# Substitutions in an antibody Fv against a fission yeast PH domain

The starting design is an antibody Fv, a pair of heavy and light variable domains, modelled against the PH domain of the uncharacterized *Schizosaccharomyces pombe* protein C19A8.02. All structures and binding effects described here are computed predictions, not measurements.

Target sequence: ATKRQGWLLRNISSSKADNKAIWRKYWFFVDNGYVGYLINDANGGVFESEKIGVLLCKFSVLPSNHRKFCFQIKTKSVSYILQAETHMEMLEWGSVINNARE

Starting design: VH: EVQLVQSGAEVKKPGASVKVSCKASGYTNTKYWTHWVRQAPGQGLEWIGGIRLSNGETKYRQKFQGRVTMTADTSTSTVYMELSSLRSEDTAVYYCARIPYDKDQGAFIYGLGVWGQGTLVTVSS VL: DVQVTQSPSSLSASVGDRVTITCRSSQSLLDSNGINLLSWYLHKPGKAPQLLIYEASILASGVPDRFSGSGSGTDFTLTISSLQPEDFATYYCMQLRSTPRTFGQGTKVEIK

Folding the sequences together gives this model.
């Protein structure tokens, strides 16, 4: 499959964050060769993030020492550190990213 | 790096109207909501309403419904708040504010992190 | 409308004191994404309000780490671990869960 959507936890700690990792839940999607997520504007509106082309992305599974089912979707300029609810869901995201690149 | 620059102080008589501008400089994103907040002397902060720059959609606090009109000019990245039928209790500093976008996080920061300098509106007979 | 109520309305404290301000919401501020949509502001006369804490607990950029926020749902706390002379101000909480946006009534922190 080349399409998928669903809830993922995203690590939004910036390089400027000093202390606690911050994980925020987003509705992610891979569709039509692009990866993005939905943003709530806090006024009843929902719109898409800036999207990145799947051809520019690399999927990587991250170490599970402290958090399970973590993975990365990375380009030269953008890195999403994400967590799925299950191992199978993580692998399905990886499969969709890899298939959409082809 | 959005900066919000407001129009200058105004002195008005009761019954008049005032129109305050708020121009975004630097980075411009038309999907942002601009919020208006005021503080009268001796009072707390009071949200008036907001407007989405891209499409002019508005939401007003009921107390101001019928007296406030917010408009947007996307070509200049400027929003306006007009308050009519002014009374002495409308004397206040009026602020515009936005929820910032943090490019490192790729997400909005859900709090009013960017504020204009404020516009004093004085209503006196 | 969602009401947020601060306590206390004012307090006097000395430099170095620990200060705690509470904010209670009439409805839960937790959204479907797990975000507590409450923020804290510092406001001094003649200046624009300054965001201190967003999403209940996250320190805004450039804000000293003596400030912290905690709480979830309906009950929230702003803490200043060691009050400094520049912290002499009025503090507000604000909810972003619902329209209209609502501020607490404010807490004035005065130096003894």
């Amino acid at each position: 499959a080349t399409k998928r959507q669903g809830w993922l936890l995203r690590n939004i700690s910036s390089s400027k964050a000093d202390n606690k990792a911050i994980w925020r839940k987003y509705w992610f999607f891979v569709d039509n060769g692009y990866v993005g997520y939905l943003i709530n504007d806090a006024n009843g509106g929902v719109f898409e993030s800036e999207k990145i082309g799947v051809l520019l992305c690399k999927f990587s599974v991250l170490p599970s020492n402290h958090r399970k089912f973590c993975f990365q979707i990375k380009t030269k300029s953008v890195s999403y550190i994400l967590q799925a609810e299950t191992h199978m869901e993580m692998l399905e995201w990886g499969s969709v990213i890899n298939n959409a690149r082809e | 790096e959005v900066q919000l620059v407001q129009s200058g102080a105004e002195v008005k008589k009761p019954g008049a109207s005032v129109k305050v501008s708020c121009k975004a400089s630097g980075y411009t994103n038309t999907k942002y909501w601009t919020h208006w907040v005021r503080q009268a002397p001796g009072q707390g902060l009071e949200w008036i309403g907001g407007i989405r720059l891209s499409n002019g959609e508005t939401k007003y606090r009921q107390k101001f419904q019928g007296r406030v009109t917010m408009t947007a000019d996307t070509s200049t990245s400027t929003v306006y708040m007009e308050l009519s039928s002014l009374r002495s209790e409308d004397t206040a500093v009026y602020y515009c504010a936005r929820i910032p976008y943090d490019k490192d996080q790729g997400a909005f920061i859900y709090g009013l992190g960017v504020w204009g300098q404020g516009t004093l509106v004085t209503v006196s007979s | 409308d969602v009401q947020v109520t601060q306590s206390p309305s004012s307090l006097s404290a000395s430099v170095g004191d620990r200060v705690t301000i509470t904010c209670r919401s009439s409805q839960s501020l937790l959204d479907s994404n797990g975000i507590n949509l409450l923020s804290w502001y510092l406001h001094k006369p003649g200046k624009a309000p300054q965001l201190l804490i967003y999403e209940a607990s996250i320190l805004a950029s450039g804000v000293p780490d003596r400030f912290s926020g905690s709480g979830s749902g309906t009950d929230f706390t702003l803490t200043i671990s060691s009050l400094q002379p520049e912290d002499f101000a009025t503090y507000y909480c604000m909810q972003l869960r619902s329209t209209p946006r609502t501020f607490g009534q404010g807490t004035k922190v005065e130096i003894k």

Numbering is sequential along each chain and follows no antibody scheme. Binder residues are labelled heavy or light.

The heavy CDR-H3 loop lies against the target's strands, where its backbone hydrogen-bonds to Arg10, Arg24 and Tyr37. Heavy Phe108 rests on target Ile39 and Phe47, while heavy Tyr110 reaches target Arg24, Asn40 and Ala42. The target loop from Asp41 to Asn43 meets heavy Trp33, Arg52 and Lys59, along with light Arg101. Light Glu55 forms a salt bridge with target Arg24.

Each trial is compared with the reference, the best design so far.

## Trial 1: light R101H

Light R101H, in CDR-L3, is predicted to bind better than the starting design. Histidine keeps arginine's hydrogen bonds to target Asn43 and the Ala42 backbone, though it gives up the packing against Asn43. Elsewhere, light Asp31 gains a hydrogen bond to target Asn40, and light Ser32 meets target Trp7. The shorter side chain may let CDR-L1 settle closer. This variant becomes the reference.

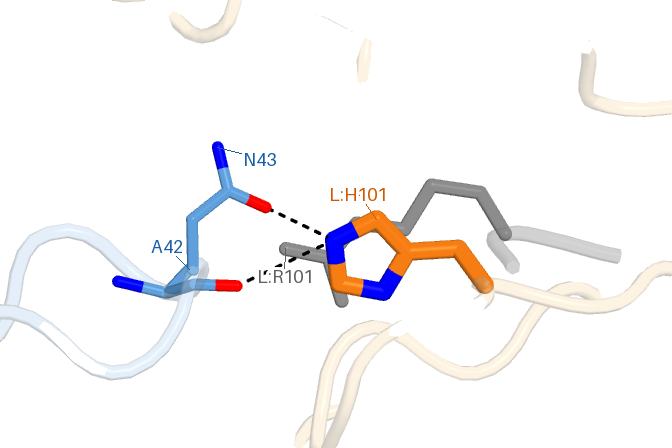
Light R101H beside target Ala42 and Asn43, with the old side chain in gray, the new one in orange and target residues in blue. Throughout, dashed lines are the polar contacts of just the one model drawn; the text counts only contacts that most of the models share.

## Trial 2: heavy W33M

Heavy W33M, in CDR-H1, leaves predicted binding about the same. Tryptophan hydrogen-bonds to target Asp41 and lies against Asp41 and Asn43, whereas methionine keeps only the Asn43 contact. Light Ser32 also loses its packing with target Trp7, and light His101 its bond to target Ala42. The contacts do not explain why these losses cost so little. Tryptophan stays.

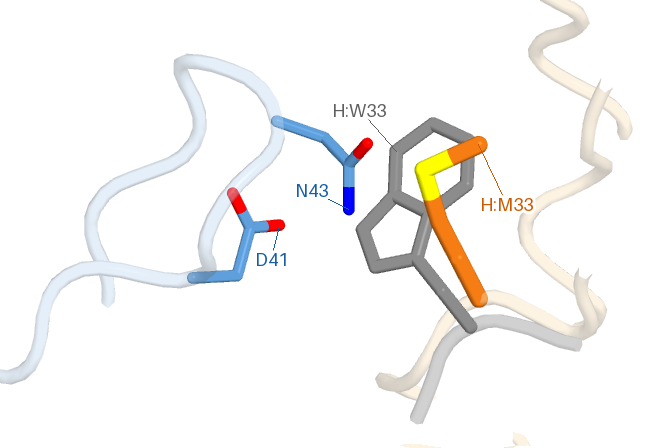
Heavy W33M with target Asp41 and Asn43.

## Trial 3: heavy Y110D

With heavy Y110D in CDR-H3, the design is predicted to bind far worse. In the reference, tyrosine hydrogen-bonds to the backbone of target Asn40 and covers Asn40 and Ala42. The variant cannot be placed reliably, so its contacts are unknown. Aspartate probably lacks the reach to replace the ring, and its charge would be costly to bury. Tyrosine is kept.

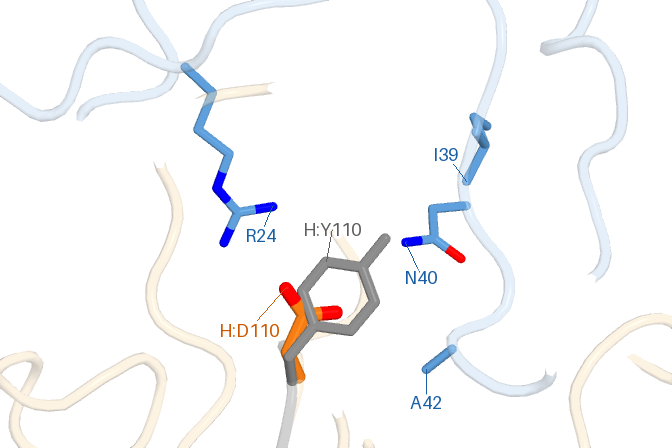
Heavy Y110D, laid onto the earlier design's pose, with target Arg24, Ile39, Asn40 and Ala42.

## Trial 4: heavy A107I

The CDR-H3 substitution heavy A107I is predicted to bind better. Alanine only grazes target Ile12, Arg24 and Tyr26, while isoleucine packs against Ile12. The backbone of heavy Gln105 also gains a hydrogen bond to target Tyr37. In exchange, heavy Phe108 loses its backbone bond to target Arg24, and light Ser32 its packing with target Trp7. Covering more nonpolar surface plausibly outweighs those losses. The reference now carries light R101H + heavy A107I.

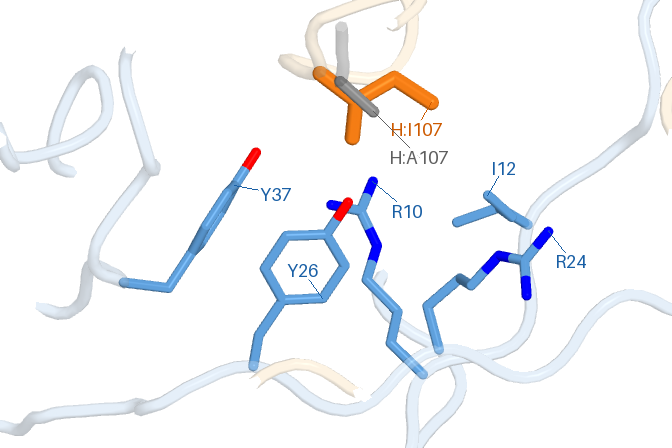
Heavy A107I among target Arg10, Ile12, Arg24, Tyr26 and Tyr37.

## Trial 5: light I58R

Predicted binding hardly changes with light I58R, in CDR-L2. Isoleucine's contact with target Ile22 disappears, and arginine brings a positive charge near target Arg24. Both changes look unfavorable, but a flexible side chain with access to water may soften the repulsion. The reference is unchanged.

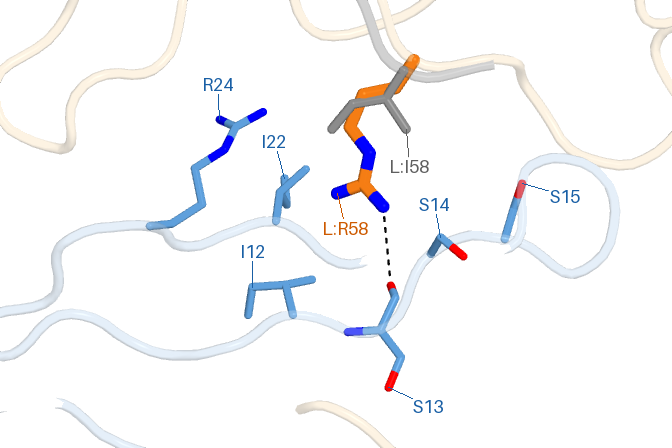
Light I58R near target Ile12, Ser13 to Ser15, Ile22 and Arg24.

## Trial 6: light H101L

Light H101L, in CDR-L3, is predicted to bind far worse. Leucine's side chain cannot make histidine's hydrogen bonds to target Ala42 and Asn43, and it only brushes Ala42. Heavy Tyr110 loses its packing with that residue too. Light Ser32 and Asn33 gain bonds to target Asn40, apparently without compensating. This target loop seems to need a polar partner, and histidine remains.

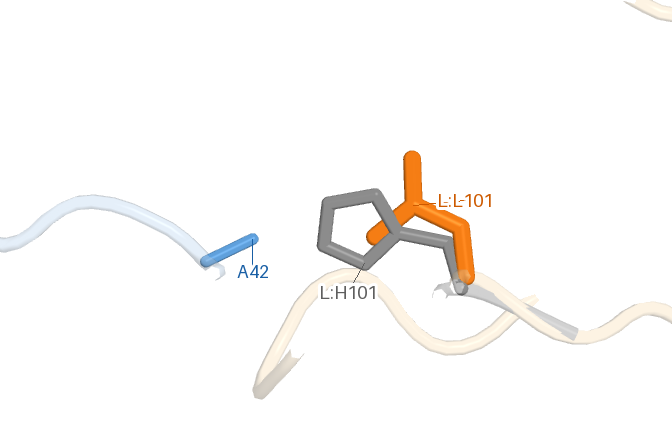
Light H101L beside target Ala42, with the old binder laid onto the new pose.

## Trial 7: light N33L

In CDR-L1, light N33L gives a design predicted to bind far worse. The reference asparagine lies against target Lys25 and hydrogen-bonds to its backbone through both main chain and side chain. Leucine instead touches target Trp7 and Asn40. Even the main-chain bond is lost, suggesting that asparagine's side chain helps position the loop. The substitution is dropped.

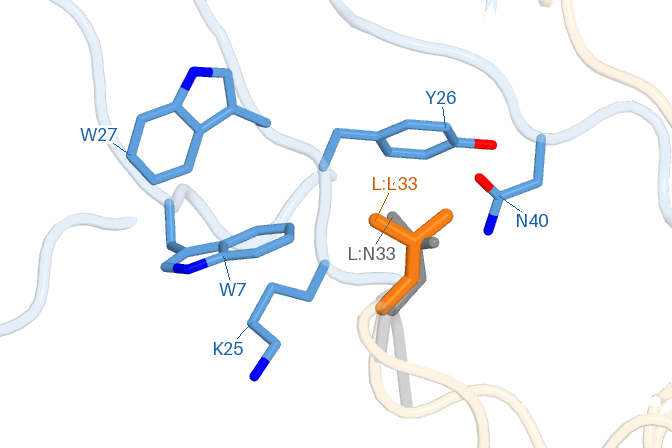
Light N33L with target Trp7, Lys25, Tyr26, Trp27 and Asn40.

## Trial 8: heavy Q105L

Heavy Q105L, in CDR-H3, is predicted to bind about as well as the reference. Leucine trades glutamine's hydrogen bond and packing at target Ser13 for contact with Ile12, while the backbone bonds to target Arg10 and Tyr37 persist. Other binder residues gain packing against target Trp7, Tyr26 and Asp41. This position may contribute mainly through its backbone. Glutamine stays.

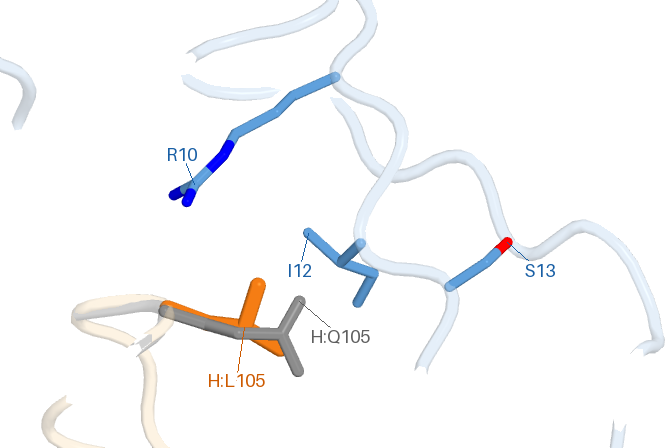
Heavy Q105L beside target Arg10, Ile12 and Ser13.

## Trial 9: heavy F108S

The variant carrying heavy F108S, in CDR-H3, is predicted to bind far worse. Phenylalanine covers target Ile39 and Phe47, and with serine no dependable binding arrangement emerges. A small polar side chain probably leaves this hydrophobic patch without a partner. The reference stands.

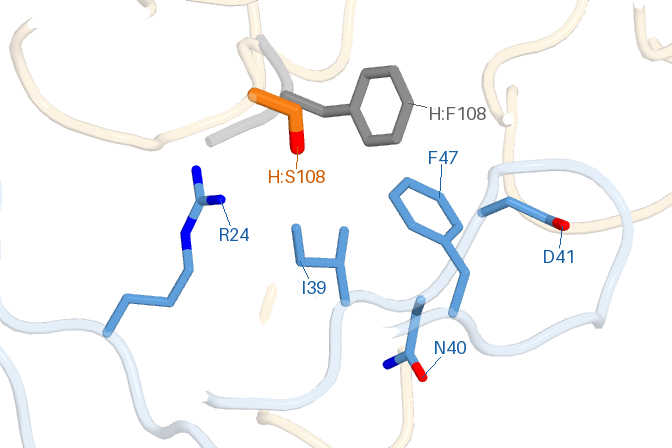
Heavy F108S with target Arg24, Ile39, Asn40, Asp41 and Phe47.

## Trial 10: light H101K

Light H101K, in CDR-L3, makes little difference to predicted binding. Lysine preserves the hydrogen bonds to target Ala42 and Asn43. Light Thr99 switches from packing against target Asn43 to hydrogen-bonding with it, and new packing appears at target Trp7 and Tyr26. Set beside leucine, this suggests that hydrogen bonding matters here. It also makes positive charge alone an unlikely reason for arginine ranking below histidine. Histidine is retained.

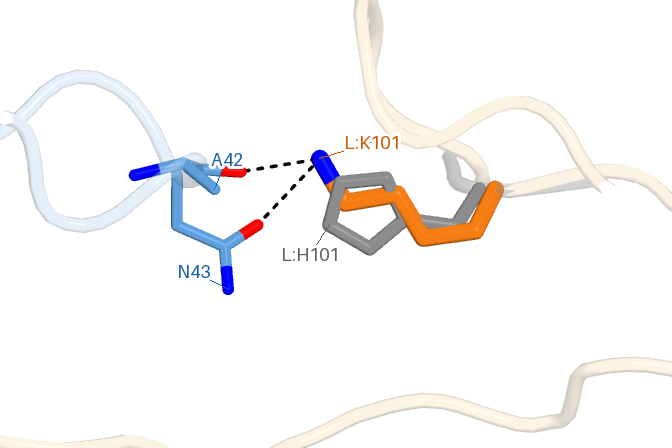
Light H101K next to target Ala42 and Asn43.

## Trial 11: light S32Y

With light S32Y in CDR-L1, the design is predicted to bind much as before. Serine and tyrosine both merely skim target Trp7 and Lys25, so the added ring appears to find no useful surface. Serine stays.

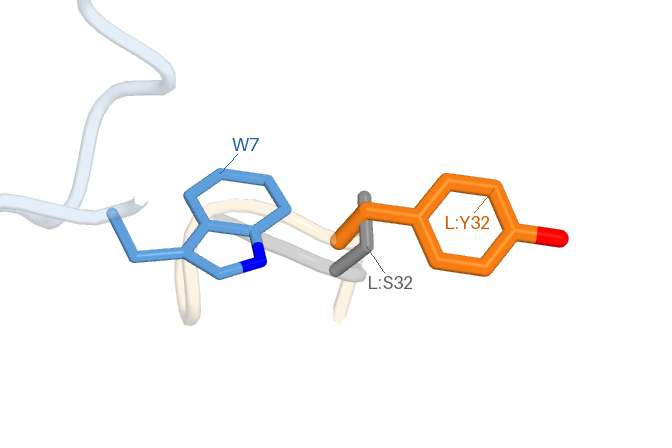
Light S32Y near target Trp7.

## Trial 12: light Y54F

The framework substitution light Y54F is predicted to be roughly neutral. Tyrosine scarcely reaches target Ser15, whereas phenylalanine rests on Ala17. Heavy Pro100 and Ile109 gain contact with target Lys16, and heavy Asp102 hydrogen-bonds to target Ser14. However, light Asn33 loses its main-chain bond to target Lys25, so gains and loss may cancel. The substitution is not carried forward.

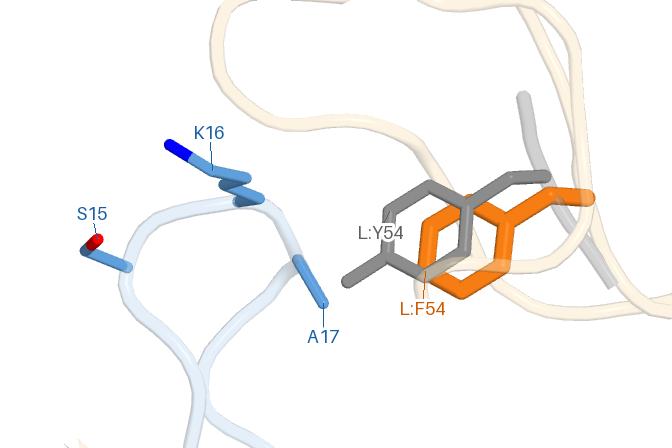
Light Y54F with target Ser15, Lys16 and Ala17.

## Trial 13: heavy F108L

Heavy F108L, in CDR-H3, is predicted to bind better. Like phenylalanine, leucine sits on target Ile39 and Phe47, and heavy Tyr32 now joins it against Phe47. The patch therefore seems not to require an aromatic ring at this position, and a smaller hydrophobic side chain may let CDR-H1 approach. The substitution joins the reference.

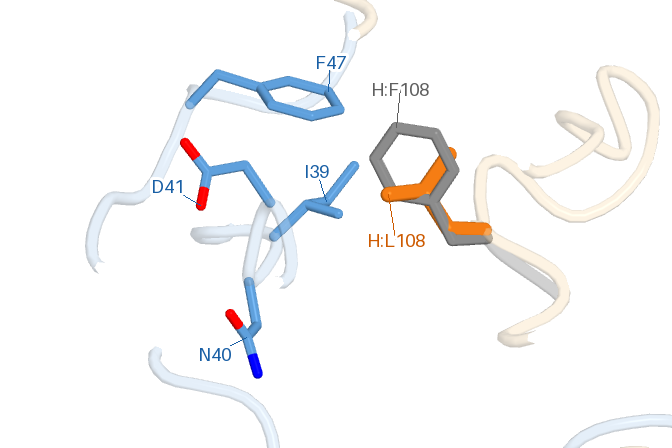
Heavy F108L beside target Ile39, Asn40, Asp41 and Phe47.

## Trial 14: heavy L108R

At the same position, heavy L108R is predicted to bind far worse. Leucine contacts target Ile39 and Phe47, but the arginine variant has no trustworthy placement. Target Asp41 is nearby, yet burying a charge against nonpolar side chains probably costs too much. Together with serine, this points to a need for hydrophobic character. Leucine is kept.

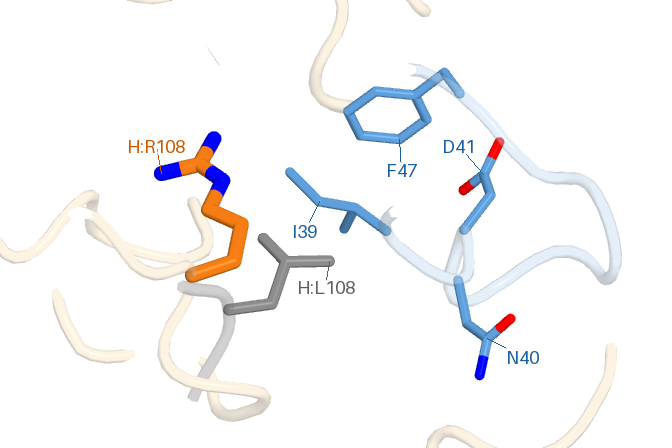
Heavy L108R with target Ile39, Asn40, Asp41 and Phe47.

## Trial 15: heavy N29D

Predicted binding holds level with heavy N29D, in CDR-H1. Neither asparagine nor aspartate touches the target consistently, which probably explains why the added charge matters little. Asparagine remains.

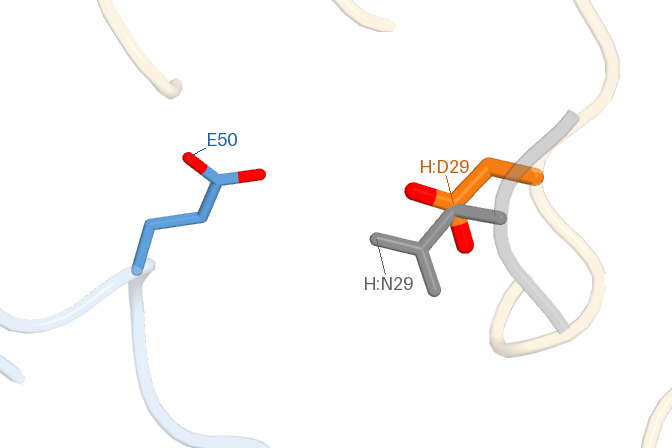
Heavy N29D and target Glu50.

## Trial 16: light I35L

Light I35L, in CDR-L1, is predicted to bind about the same. Both isomers lie against target Arg24, so this contact seems indifferent to where the side chain branches. Isoleucine stays.

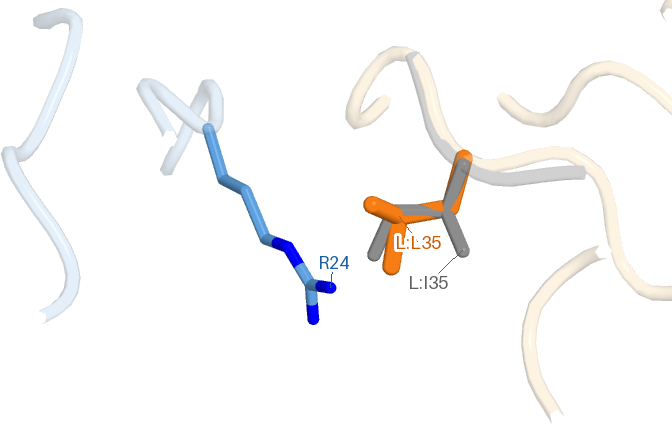
Light I35L beside target Arg24.

## Light R101H + heavy A107I + heavy F108L

The best design overall combines these three substitutions. It is predicted to bind far better than the starting design, and its interface is modelled with confidence.

Final design: VH: EVQLVQSGAEVKKPGASVKVSCKASGYTNTKYWTHWVRQAPGQGLEWIGGIRLSNGETKYRQKFQGRVTMTADTSTSTVYMELSSLRSEDTAVYYCARIPYDKDQGILIYGLGVWGQGTLVTVSS VL: DVQVTQSPSSLSASVGDRVTITCRSSQSLLDSNGINLLSWYLHKPGKAPQLLIYEASILASGVPDRFSGSGSGTDFTLTISSLQPEDFATYYCMQLRSTPHTFGQGTKVEIK

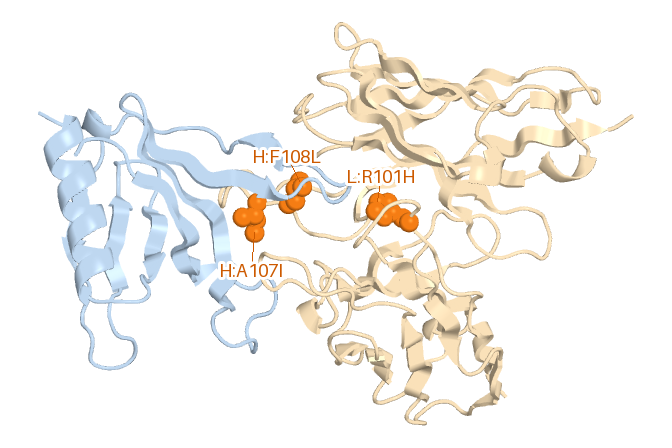
The whole final complex, with the target in pale blue, the binder in pale orange and side chains that differ from the start as orange spheres.

## What this target wants from a binder

Against the target's strands, the predictions favor hydrophobic side chains in CDR-H3: isoleucine at heavy 107 for target Ile12, and leucine ahead of phenylalanine at heavy 108 for target Ile39 and Phe47. They also favor keeping heavy Tyr110 against target Asn40 and Ala42.

Around this core, they favor hydrogen-bonding side chains: histidine or lysine at light 101 for target Ala42 and Asn43, and asparagine at light 33 for the backbone of target Lys25. The salt bridges from heavy Arg52 to target Asp41 and from light Glu55 to target Arg24 appear in both starting and final designs, although no trial tests them.

Heavy 29, 33 and 105 and light 32, 35, 54 and 58 each tolerate the one alternative tried. The predictions argue against serine or arginine at heavy 108, aspartate at heavy 110, and leucine in place of the polar residues at light 33 and 101.